Scientist: What is the target, and where does the antibody sit on it?

Colleague: It is a transposase zinc-ribbon domain-containing protein from Bacteroidota. The site spans several loops, neighbouring strands and a lysine-rich helix. Every structure and binding outcome here is predicted, not measured.

Scientist: The target sequence is: MKERFLDQNFRLSHFQTDVWIICPCCLKKATTKVDYEGKHAKLTCLHCGYNKETSTGDLHMAADGYFGAELWLQAPFKDEMFWAFNFEHLLYLESYISANLREHKDRSHYTLLEKLPKFYHLAKNREALLKLIEKLKNKN

The starting antibody Fv, numbered sequentially along each chain, is: VH: QVQLQESGPGLVKPSQTLSLTCSFSGFSVSSSSLRAGWIRQPSGKGLEWLAHIDNWDETHYNPSLKSRLTISKDTSKNQVSLKITSVTAADTAVYFCARLIKAQLLFYSWGQGTLVTVSS VL: DIQMTQSTSSLSASVGDRVTITCRASQSINGRLNWYQQKPGKAVKLLIYWADFLYSGVPSRFSGSGSGTDYTLTISSLQQEDFATYFCQQGYEWPLTFGQGTKLEIK

Co-folded model of the target and the binder:
Amino acid sequence: MKERFLDQNFRLSHFQTDVWIICPCCLKKATTKVDYEGKHAKLTCLHCGYNKETSTGDLHMAADGYFGAELWLQAPFKDEMFWAFNFEHLLYLESYISANLREHKDRSHYTLLEKLPKFYHLAKNREALLKLIEKLKNKN
Amino acid sequence: QVQLQESGPGLVKPSQTLSLTCSFSGFSVSSSSLRAGWIRQPSGKGLEWLAHIDNWDETHYNPSLKSRLTISKDTSKNQVSLKITSVTAADTAVYFCARLIKAQLLFYSWGQGTLVTVSS
Amino acid sequence: DIQMTQSTSSLSASVGDRVTITCRASQSINGRLNWYQQKPGKAVKLLIYWADFLYSGVPSRFSGSGSGTDYTLTISSLQQEDFATYFCQQGYEWPLTFGQGTKLEIK
Repeated sequence: MKERFLDQNFRLSHFQTDVWIICPCCLKKATTKVDYEGKHAKLTCLHCGYNKETSTGDLHMAADGYFGAELWLQAPFKDEMFWAFNFEHLLYLESYISANLREHKDRSHYTLLEKLPKFYHLAKNREALLKLIEKLKNKN
Repeated sequence: QVQLQESGPGLVKPSQTLSLTCSFSGFSVSSSSLRAGWIRQPSGKGLEWLAHIDNWDETHYNPSLKSRLTISKDTSKNQVSLKITSVTAADTAVYFCARLIKAQLLFYSWGQGTLVTVSS
Repeated sequence: DIQMTQSTSSLSASVGDRVTITCRASQSINGRLNWYQQKPGKAVKLLIYWADFLYSGVPSRFSGSGSGTDYTLTISSLQQEDFATYFCQQGYEWPLTFGQGTKLEIK
């Protein structure tokens, strides 16, 4: 069982094995998954039936990385790029950004977020980031 | 700094094949981040998207011209190319290459454009 | 295909004016609207994406709004360098389609 909320360095890795991507064929949402023990990664699009599989070899990266795939959940933000691996990761970031004004709700969440780029932490960006996140949540 | 430069024949006769190239500087077309497309603009008119190619060599074409269009990349010349077969006067336009962000389906970096005239 | 309509092909305005340019989609595009600026002899520039987010380096006098089928680009205080043609473009589905453009001219 992964209780990765308590491990600061492994919080991002908690989200990286099931990643939403843009299907290279139909441009709709697809998924990538990686099994590190089996050394296997898979891309599956349920909209058009496009799929791809590959060996991970000795590389340890997020599931989308094995395919060079573009994240479904991403958008420019000023001179930066906001992104998340999947819906759970997006909601986690939303919770952090919302909680900046109320200290915190769960310490394990804040420990992972310490490695985020500085723009995530700035109070002046909070409203705009929450608006961006809301648009990403409603992405088809 | 990534720059895009279109190159084309200037003048093409009807029924011939129009060949366009987009040369990249500061960026490799073999990169896993390649997302490039072509857009055209007839004189005094709006913009029309033509084609897109990515790092996977996945291609997407405007369905109204799909049978006439071929987009490709040439890693040795660091170029993306577009061919349009069986051209007519309706294909007279300024042709732009541009870089795409797929997540927003937008073109964030454009070349200067090259004029192609189809005339007898 | 989604048709994009800019009902006004040309607008005249003076430096300092507030200018609004409109764009309508033939169906809901769920806020997936981008705005571009084109000047003669220059590369086309992205201004706004997803209806109301300014792209990097775009002056804050530009803003966008809208939802569903109806979208607007606003320039709050027109500058000399803003005289150009403005295009909307839907980023909702393939094929990508553009409005016909609105040319903003000096009055």

Is mutating VH Trp56 to Gln likely to strengthen binding?

Colleague: Yes, the predicted gain is large. In CDR-H2, Trp56 lies against a broad target patch including Pro24, Leu43 and Tyr50, and hydrogen bonds to the backbone of Phe67 and Gly68. Gln keeps only the Gly68 contacts, but VH Ile101 now meets target Pro76, and VL Ser56 meets Lys78. Perhaps removing the bulky ring lets the antibody settle better. This mutant becomes the running best.

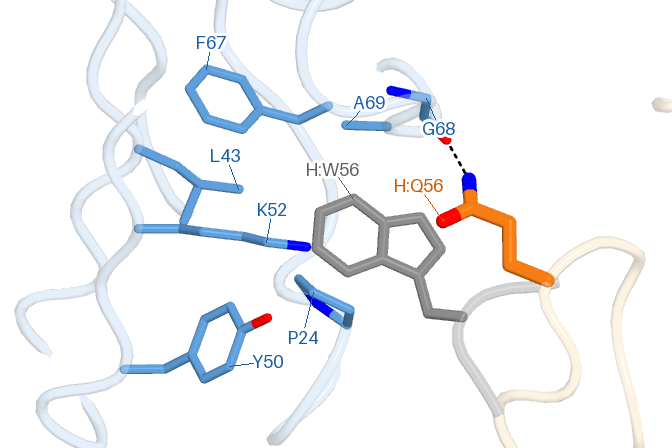
VH Trp56 to Gln, with the old side chain gray, the new one orange, and target residues including Pro24, Tyr50 and Gly68 blue. Only one of the repeated predictions is pictured each time, with dashes for its possible hydrogen bonds; the text follows the consensus of the predictions, so the two can differ.

Scientist: How would binding shift with VH His60 to Leu, VL Asp52 to Lys and VL Ser56 to Thr?

Colleague: It would likely weaken sharply. His60 rests on target Leu27, Ser56 hydrogen bonds to Asp79, and Asp52 forms salt bridges with Lys131 and Lys135. The mutant cannot be placed reliably. Repulsion from those lysines is plausible, but the three mutations are not separated.

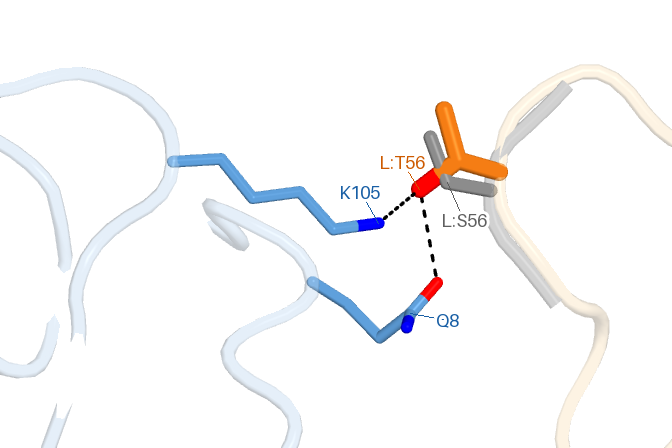
VL Ser56 to Thr, with the old binder overlaid on the new pose and target Gln8 and Lys105 shown.

Scientist: True or false: VH Lys102 to Tyr, VH Ala103 to Asn and VL Ser56 to Arg together strengthen binding.

Colleague: False; predicted binding gets much weaker. In CDR-H3, Lys102 grazes target Ile22, Leu27 and Glu70, while Ala103 sits against Gln74. Arg at VL 56 would bring positive charge near target Lys78, but the new arrangement is too uncertain to assign blame.

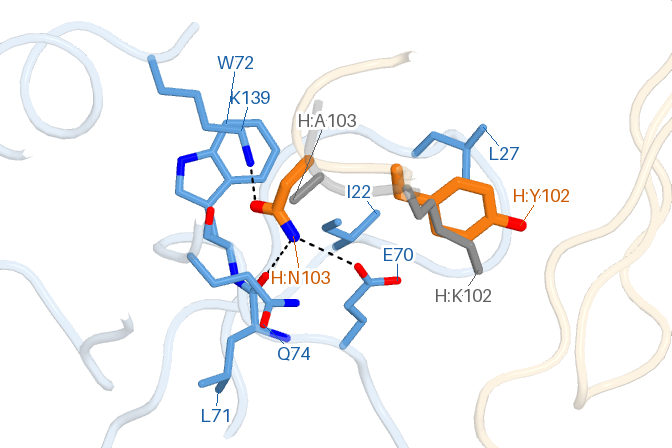
VH Lys102 to Tyr and Ala103 to Asn, with target residues including Leu27, Glu70 and Gln74.

Scientist: Is VH Lys102 to Tyr alone a neutral change?

Colleague: No, it is predicted to be very detrimental, leaving no dependable binding geometry. Lysine's light contacts hardly explain that, though a rigid aromatic ring may not fit where a flexible chain does.

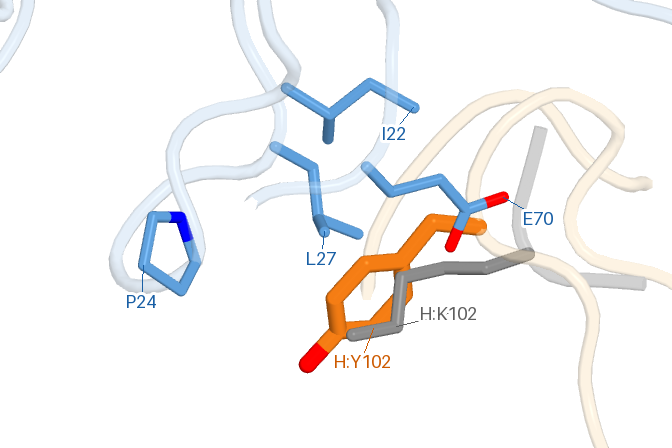
VH Lys102 to Tyr, with target Ile22, Pro24, Leu27 and Glu70.

Scientist: Are Asn30 to Gln, Phe53 to His and Tyr92 to Asn, all in VL, likely to strengthen binding?

Colleague: No, they are expected to weaken it greatly. Phe53, in CDR-L2, covers Lys131, Leu132 and Lys135 on the target helix, whereas Asn30 only brushes the target's tail and Tyr92 makes no lasting contact. The new contacts are unclear. Polar histidine may suit the helix poorly, but its effect is not isolated.

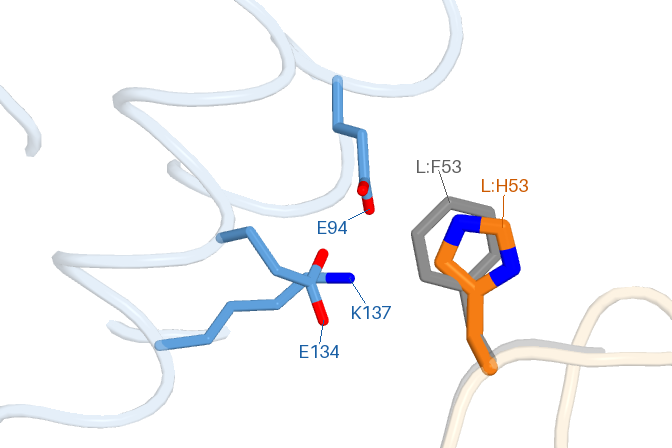
VL Phe53 to His, with the old binder overlaid on the new pose and target Glu94, Glu134 and Lys137 shown.

Scientist: How would binding shift if VL took on Tyr49 to Arg, Phe53 to Met and Ser56 to Asn?

Colleague: Predicted binding falls steeply. Framework residue Tyr49 lies against target Pro76 and hydrogen bonds to its backbone. This mutant removes two aromatic rings from the interface and alters the partner of target Asp79. With no trustworthy pose, any of these could be responsible.

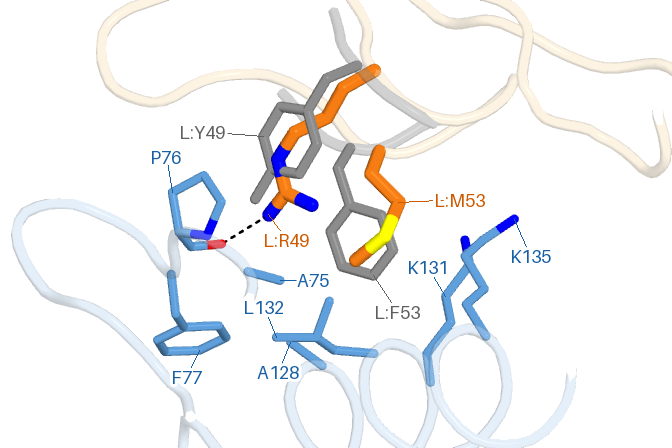
VL Tyr49 to Arg and Phe53 to Met, with target residues including Pro76, Leu132 and Lys135.

Scientist: True or false: VL Asp52 to Tyr strengthens binding.

Colleague: False; modelled binding is far weaker. Aspartate pairs with target Lys131 and Lys135, and with uncharged tyrosine no convincing complex emerges. That suggests the negative charge matters, although added bulk could also hurt.

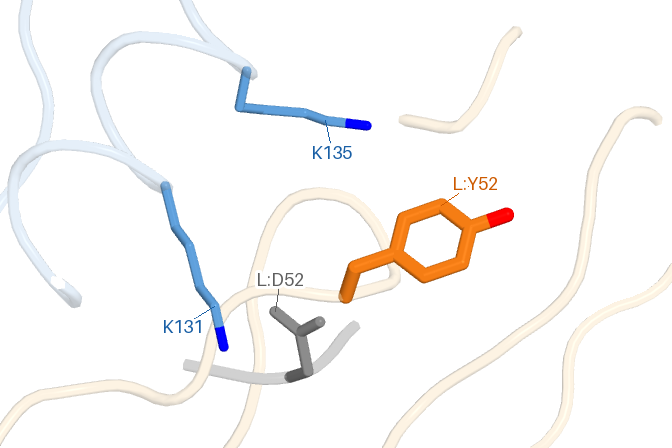
VL Asp52 to Tyr, with target Lys131 and Lys135.

Scientist: Is VL Tyr92 to Thr neutral as far as binding goes?

Colleague: Yes, it is predicted to be about neutral. Neither side chain at this CDR-L3 position engages the target consistently. The running best still carries only the VH Gln56 mutation.

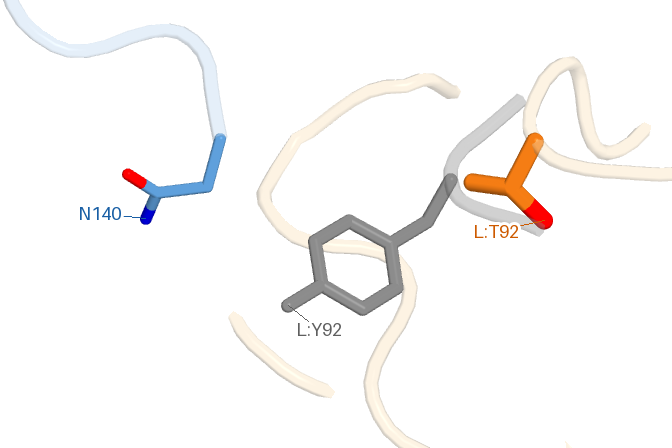
VL Tyr92 to Thr, with target Asn140.

Scientist: Are VH Ile101 to Leu, VL Trp50 to Arg and VL Ala51 to Gln likely to strengthen binding?

Colleague: No, the prediction is a large loss. Ile101 touches target Pro76, Ala51 skims Lys135, and Trp50 nestles against Ala75, Leu132, Lys135 and Leu136. Arginine seems ill suited to a greasy patch edged with positive charge, but the mutant's placement is unresolved and all three mutations may contribute.

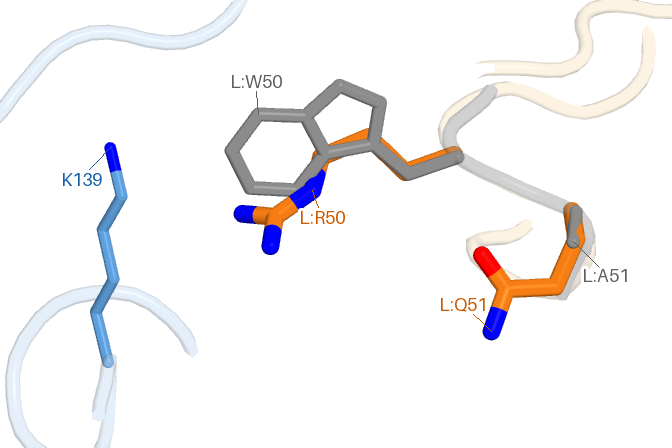
VL Trp50 to Arg and Ala51 to Gln, with the old binder overlaid on the new pose and target Lys139 shown.

Scientist: How would binding shift with VH Gln56 to Ile?

Colleague: It would probably not shift. Isoleucine cannot make glutamine's side-chain hydrogen bond to the target's Gly68 backbone, but it leans on Pro24 and Gly68 while VH Asn55 takes up that bond. The exchange seems to balance, and Gln stays.

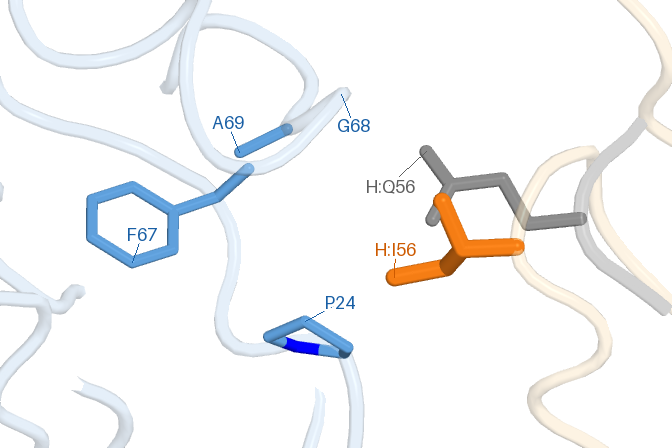
VH Gln56 to Ile, with target Pro24, Phe67, Gly68 and Ala69.

Scientist: True or false: combining VH Gln56 to Met, VL Asp52 to Phe and VL Trp94 to Tyr strengthens binding.

Colleague: False; computed binding gets much weaker. Trp94, in CDR-L3, normally rests on target Leu27, and the replacements have no reliable contacts to compare. Losing Asp52's salt bridges is a reasonable suspect, since tyrosine there is damaging on its own.

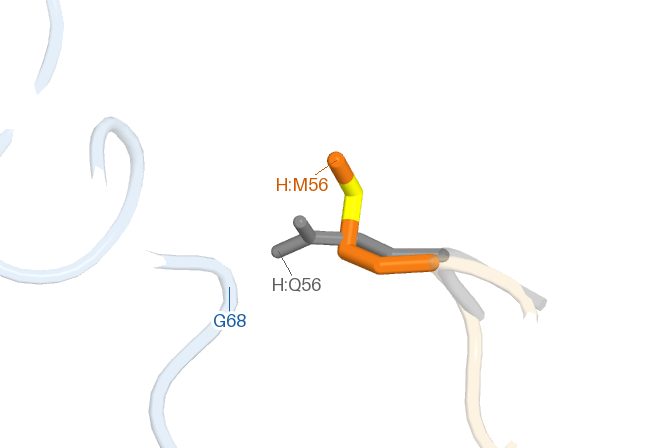
VH Gln56 to Met, with the old binder overlaid on the new pose and target Gly68 shown.

Scientist: Is a mutant with VH Gln56 to Leu, VL Ala51 to Trp and VL Phe53 to Asn neutral?

Colleague: No, it is expected to be strongly detrimental, and its orientation is uncertain. Tryptophan might crowd target Lys135, and asparagine gives up Phe53's nonpolar surface against the helix. Leucine could also matter, even though isoleucine is tolerated at VH 56.

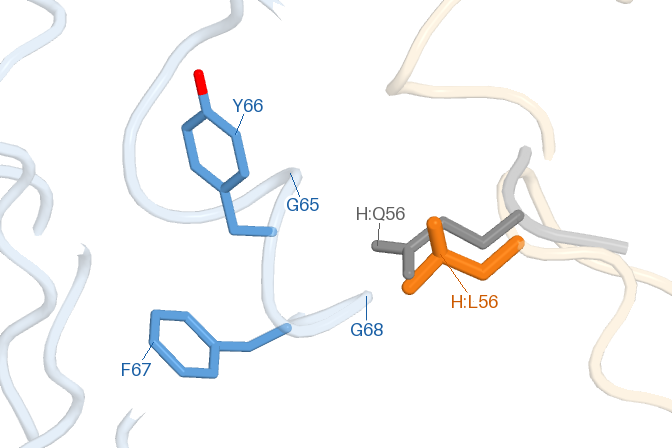
VH Gln56 to Leu, with the old binder overlaid on the new pose and target Gly65 through Gly68 shown.

Scientist: Is VL Ser56 to Gly likely to strengthen binding?

Colleague: No, it is predicted to weaken it severely. This CDR-L2 serine touches target Lys78 and hydrogen bonds to Asp79. Glycine removes the hydroxyl and may loosen the loop, either of which could explain why the mutant finds no clear seat.

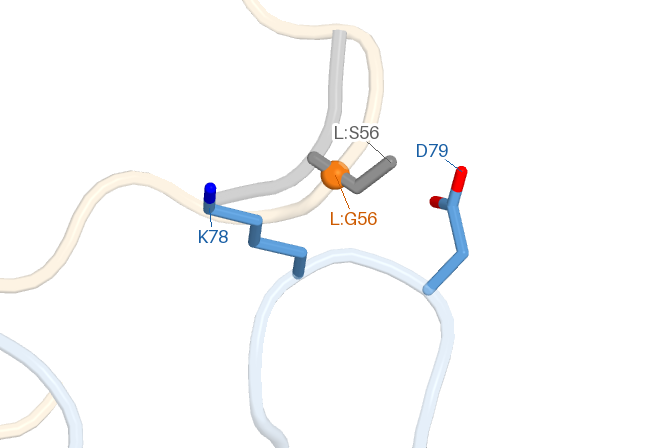
VL Ser56 to Gly, with target Lys78 and Asp79.

Scientist: How would binding shift with VH Lys102 to Trp, VL Tyr49 to Leu and VL Tyr92 to Asn?

Colleague: It would likely weaken a great deal, with no well-defined complex. Tryptophan puts another ring near target Leu27, as tyrosine does at 102, and leucine lacks Tyr49's hydroxyl for bonding to target Pro76. Their individual costs are unknown.

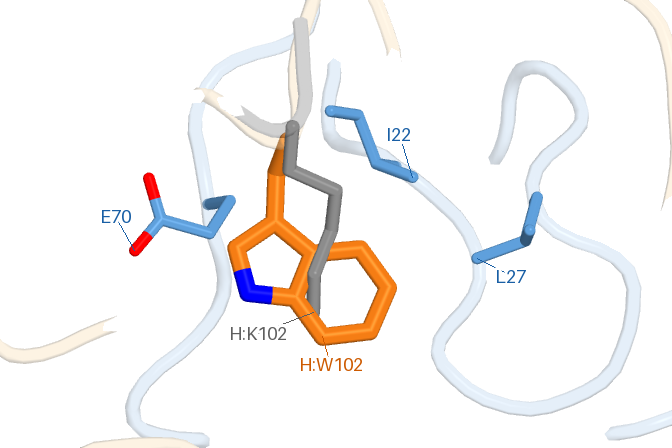
VH Lys102 to Trp, with target Ile22, Leu27 and Glu70.

Scientist: True or false: VH Ala103 to His strengthens binding.

Colleague: False; predicted binding drops sharply. Alanine fits against target Gln74 while its backbone hydrogen bonds to Lys139. Histidine's contacts cannot be trusted, but it may simply be too large for that close approach.

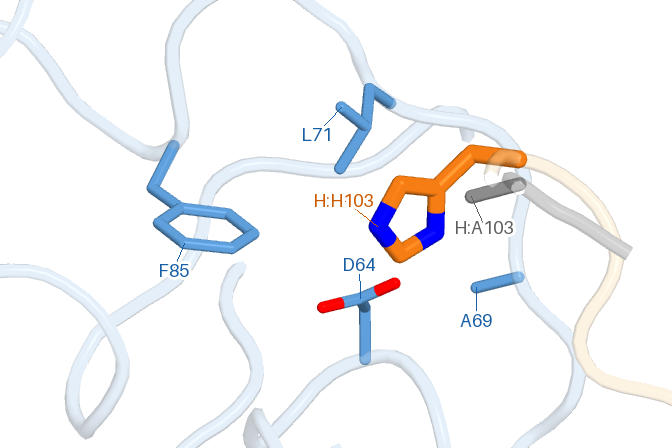
VH Ala103 to His, with the old binder overlaid on the new pose and target Asp64, Ala69, Leu71 and Phe85 shown.

Scientist: Is VH Glu58 to Phe a neutral change?

Colleague: No, it is predicted to be highly beneficial. Glutamate at this CDR-H2 position scarcely reaches target Pro24, whereas phenylalanine lies against Pro24 and Cys25, a nonpolar surface that probably suits a ring better than a charge. VL Arg32 also gains hydrogen bonds to the target backbone at Lys135 and Asn138, though VH Gln56, VH Ile101 and VL Ser56 lose some packing. Phe58 joins Gln56 in the running best.

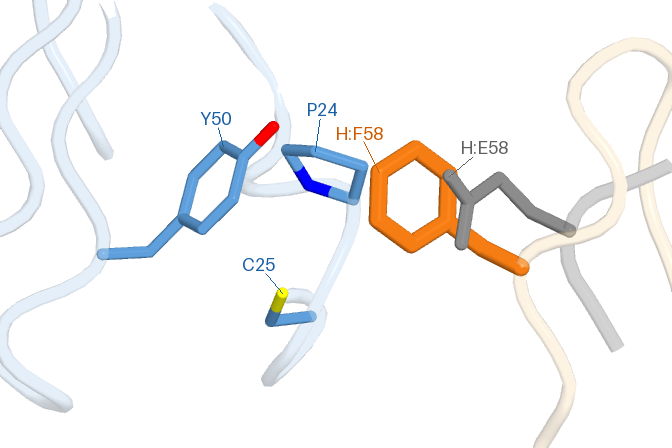
VH Glu58 to Phe, with target Pro24, Cys25 and Tyr50.

Scientist: Are VH Lys102 to Leu, VL Gly31 to Glu and VL Phe53 to Ile likely to strengthen binding?

Colleague: Yes, predicted binding improves, and all three are kept. Lys102 by now lies against target Leu27 and Glu70; leucine retains the Leu27 contact and bonds to Glu70 through its backbone, as VH Ala103 now does too. In CDR-L1, Glu31 forms a salt bridge with target Lys135, where glycine offers no steady contact. Ile53 touches only Lys135, giving up Lys131 and Leu132. VH Ile101 regains target Pro76, but hydrogen bonds from VH Gln56 to Gly68 and VL Asn30 to Asn138 disappear, and VL Arg32 approaches the like-charged Lys139. No single mutation can take the credit.

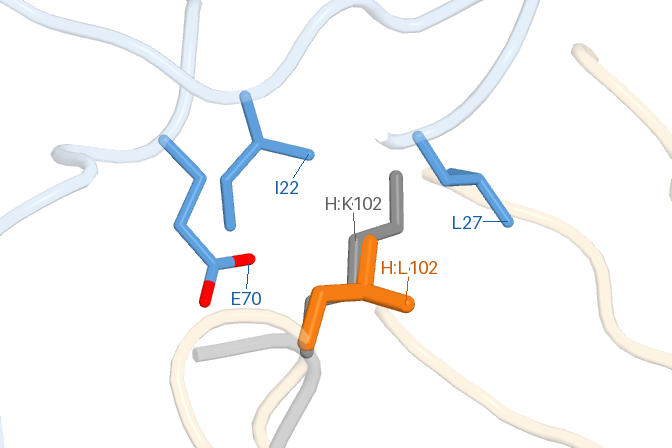
VH Lys102 to Leu, with target Ile22, Leu27 and Glu70.

Scientist: Which design ranks best overall?

Colleague: That one, with VH Gln56, Phe58 and Leu102 and VL Glu31 and Ile53. It is predicted to bind far better than the start. Its sequence is: VH: QVQLQESGPGLVKPSQTLSLTCSFSGFSVSSSSLRAGWIRQPSGKGLEWLAHIDNQDFTHYNPSLKSRLTISKDTSKNQVSLKITSVTAADTAVYFCARLILAQLLFYSWGQGTLVTVSS VL: DIQMTQSTSSLSASVGDRVTITCRASQSINERLNWYQQKPGKAVKLLIYWADILYSGVPSRFSGSGSGTDYTLTISSLQQEDFATYFCQQGYEWPLTFGQGTKLEIK

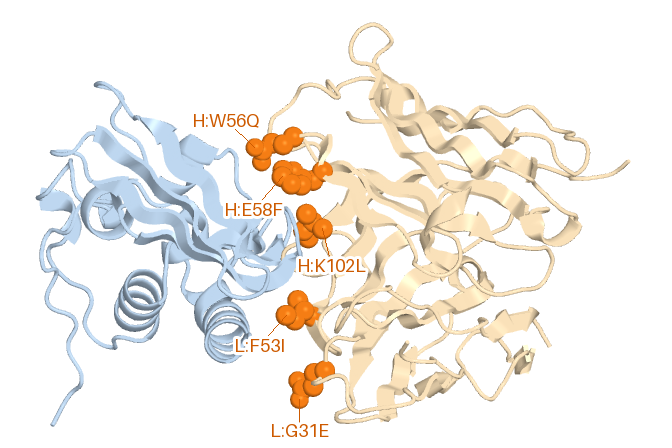
The final complex, with the target pale blue, the binder pale orange and side chains that differ from the start as orange spheres.

Scientist: So what does this target want from a binder?

Colleague: The predictions favor acidic side chains facing the helix lysines, at VL 52 and possibly VL 31, while VH Arg35 pairs with target Glu70. They favor nonpolar cover for target Pro24, Cys25 and Leu27, most clearly from VH Phe58, with VH His60, VH Leu102 and VL Trp94 alongside. They also favor small alanine at VH 103 and serine at VL 56 to bond with target Asp79. The aromatic VL Tyr49 and Trp50 look worth keeping, though neither is mutated alone.

Avoid tryptophan at VH 56, where Gln and Ile fare similarly. Also avoid aromatic rings at VH 102, histidine at VH 103, glycine at VL 56 and loss of the negative charge at VL 52. Above all, more contacts at one residue need not mean stronger predicted binding, so judge the whole interface.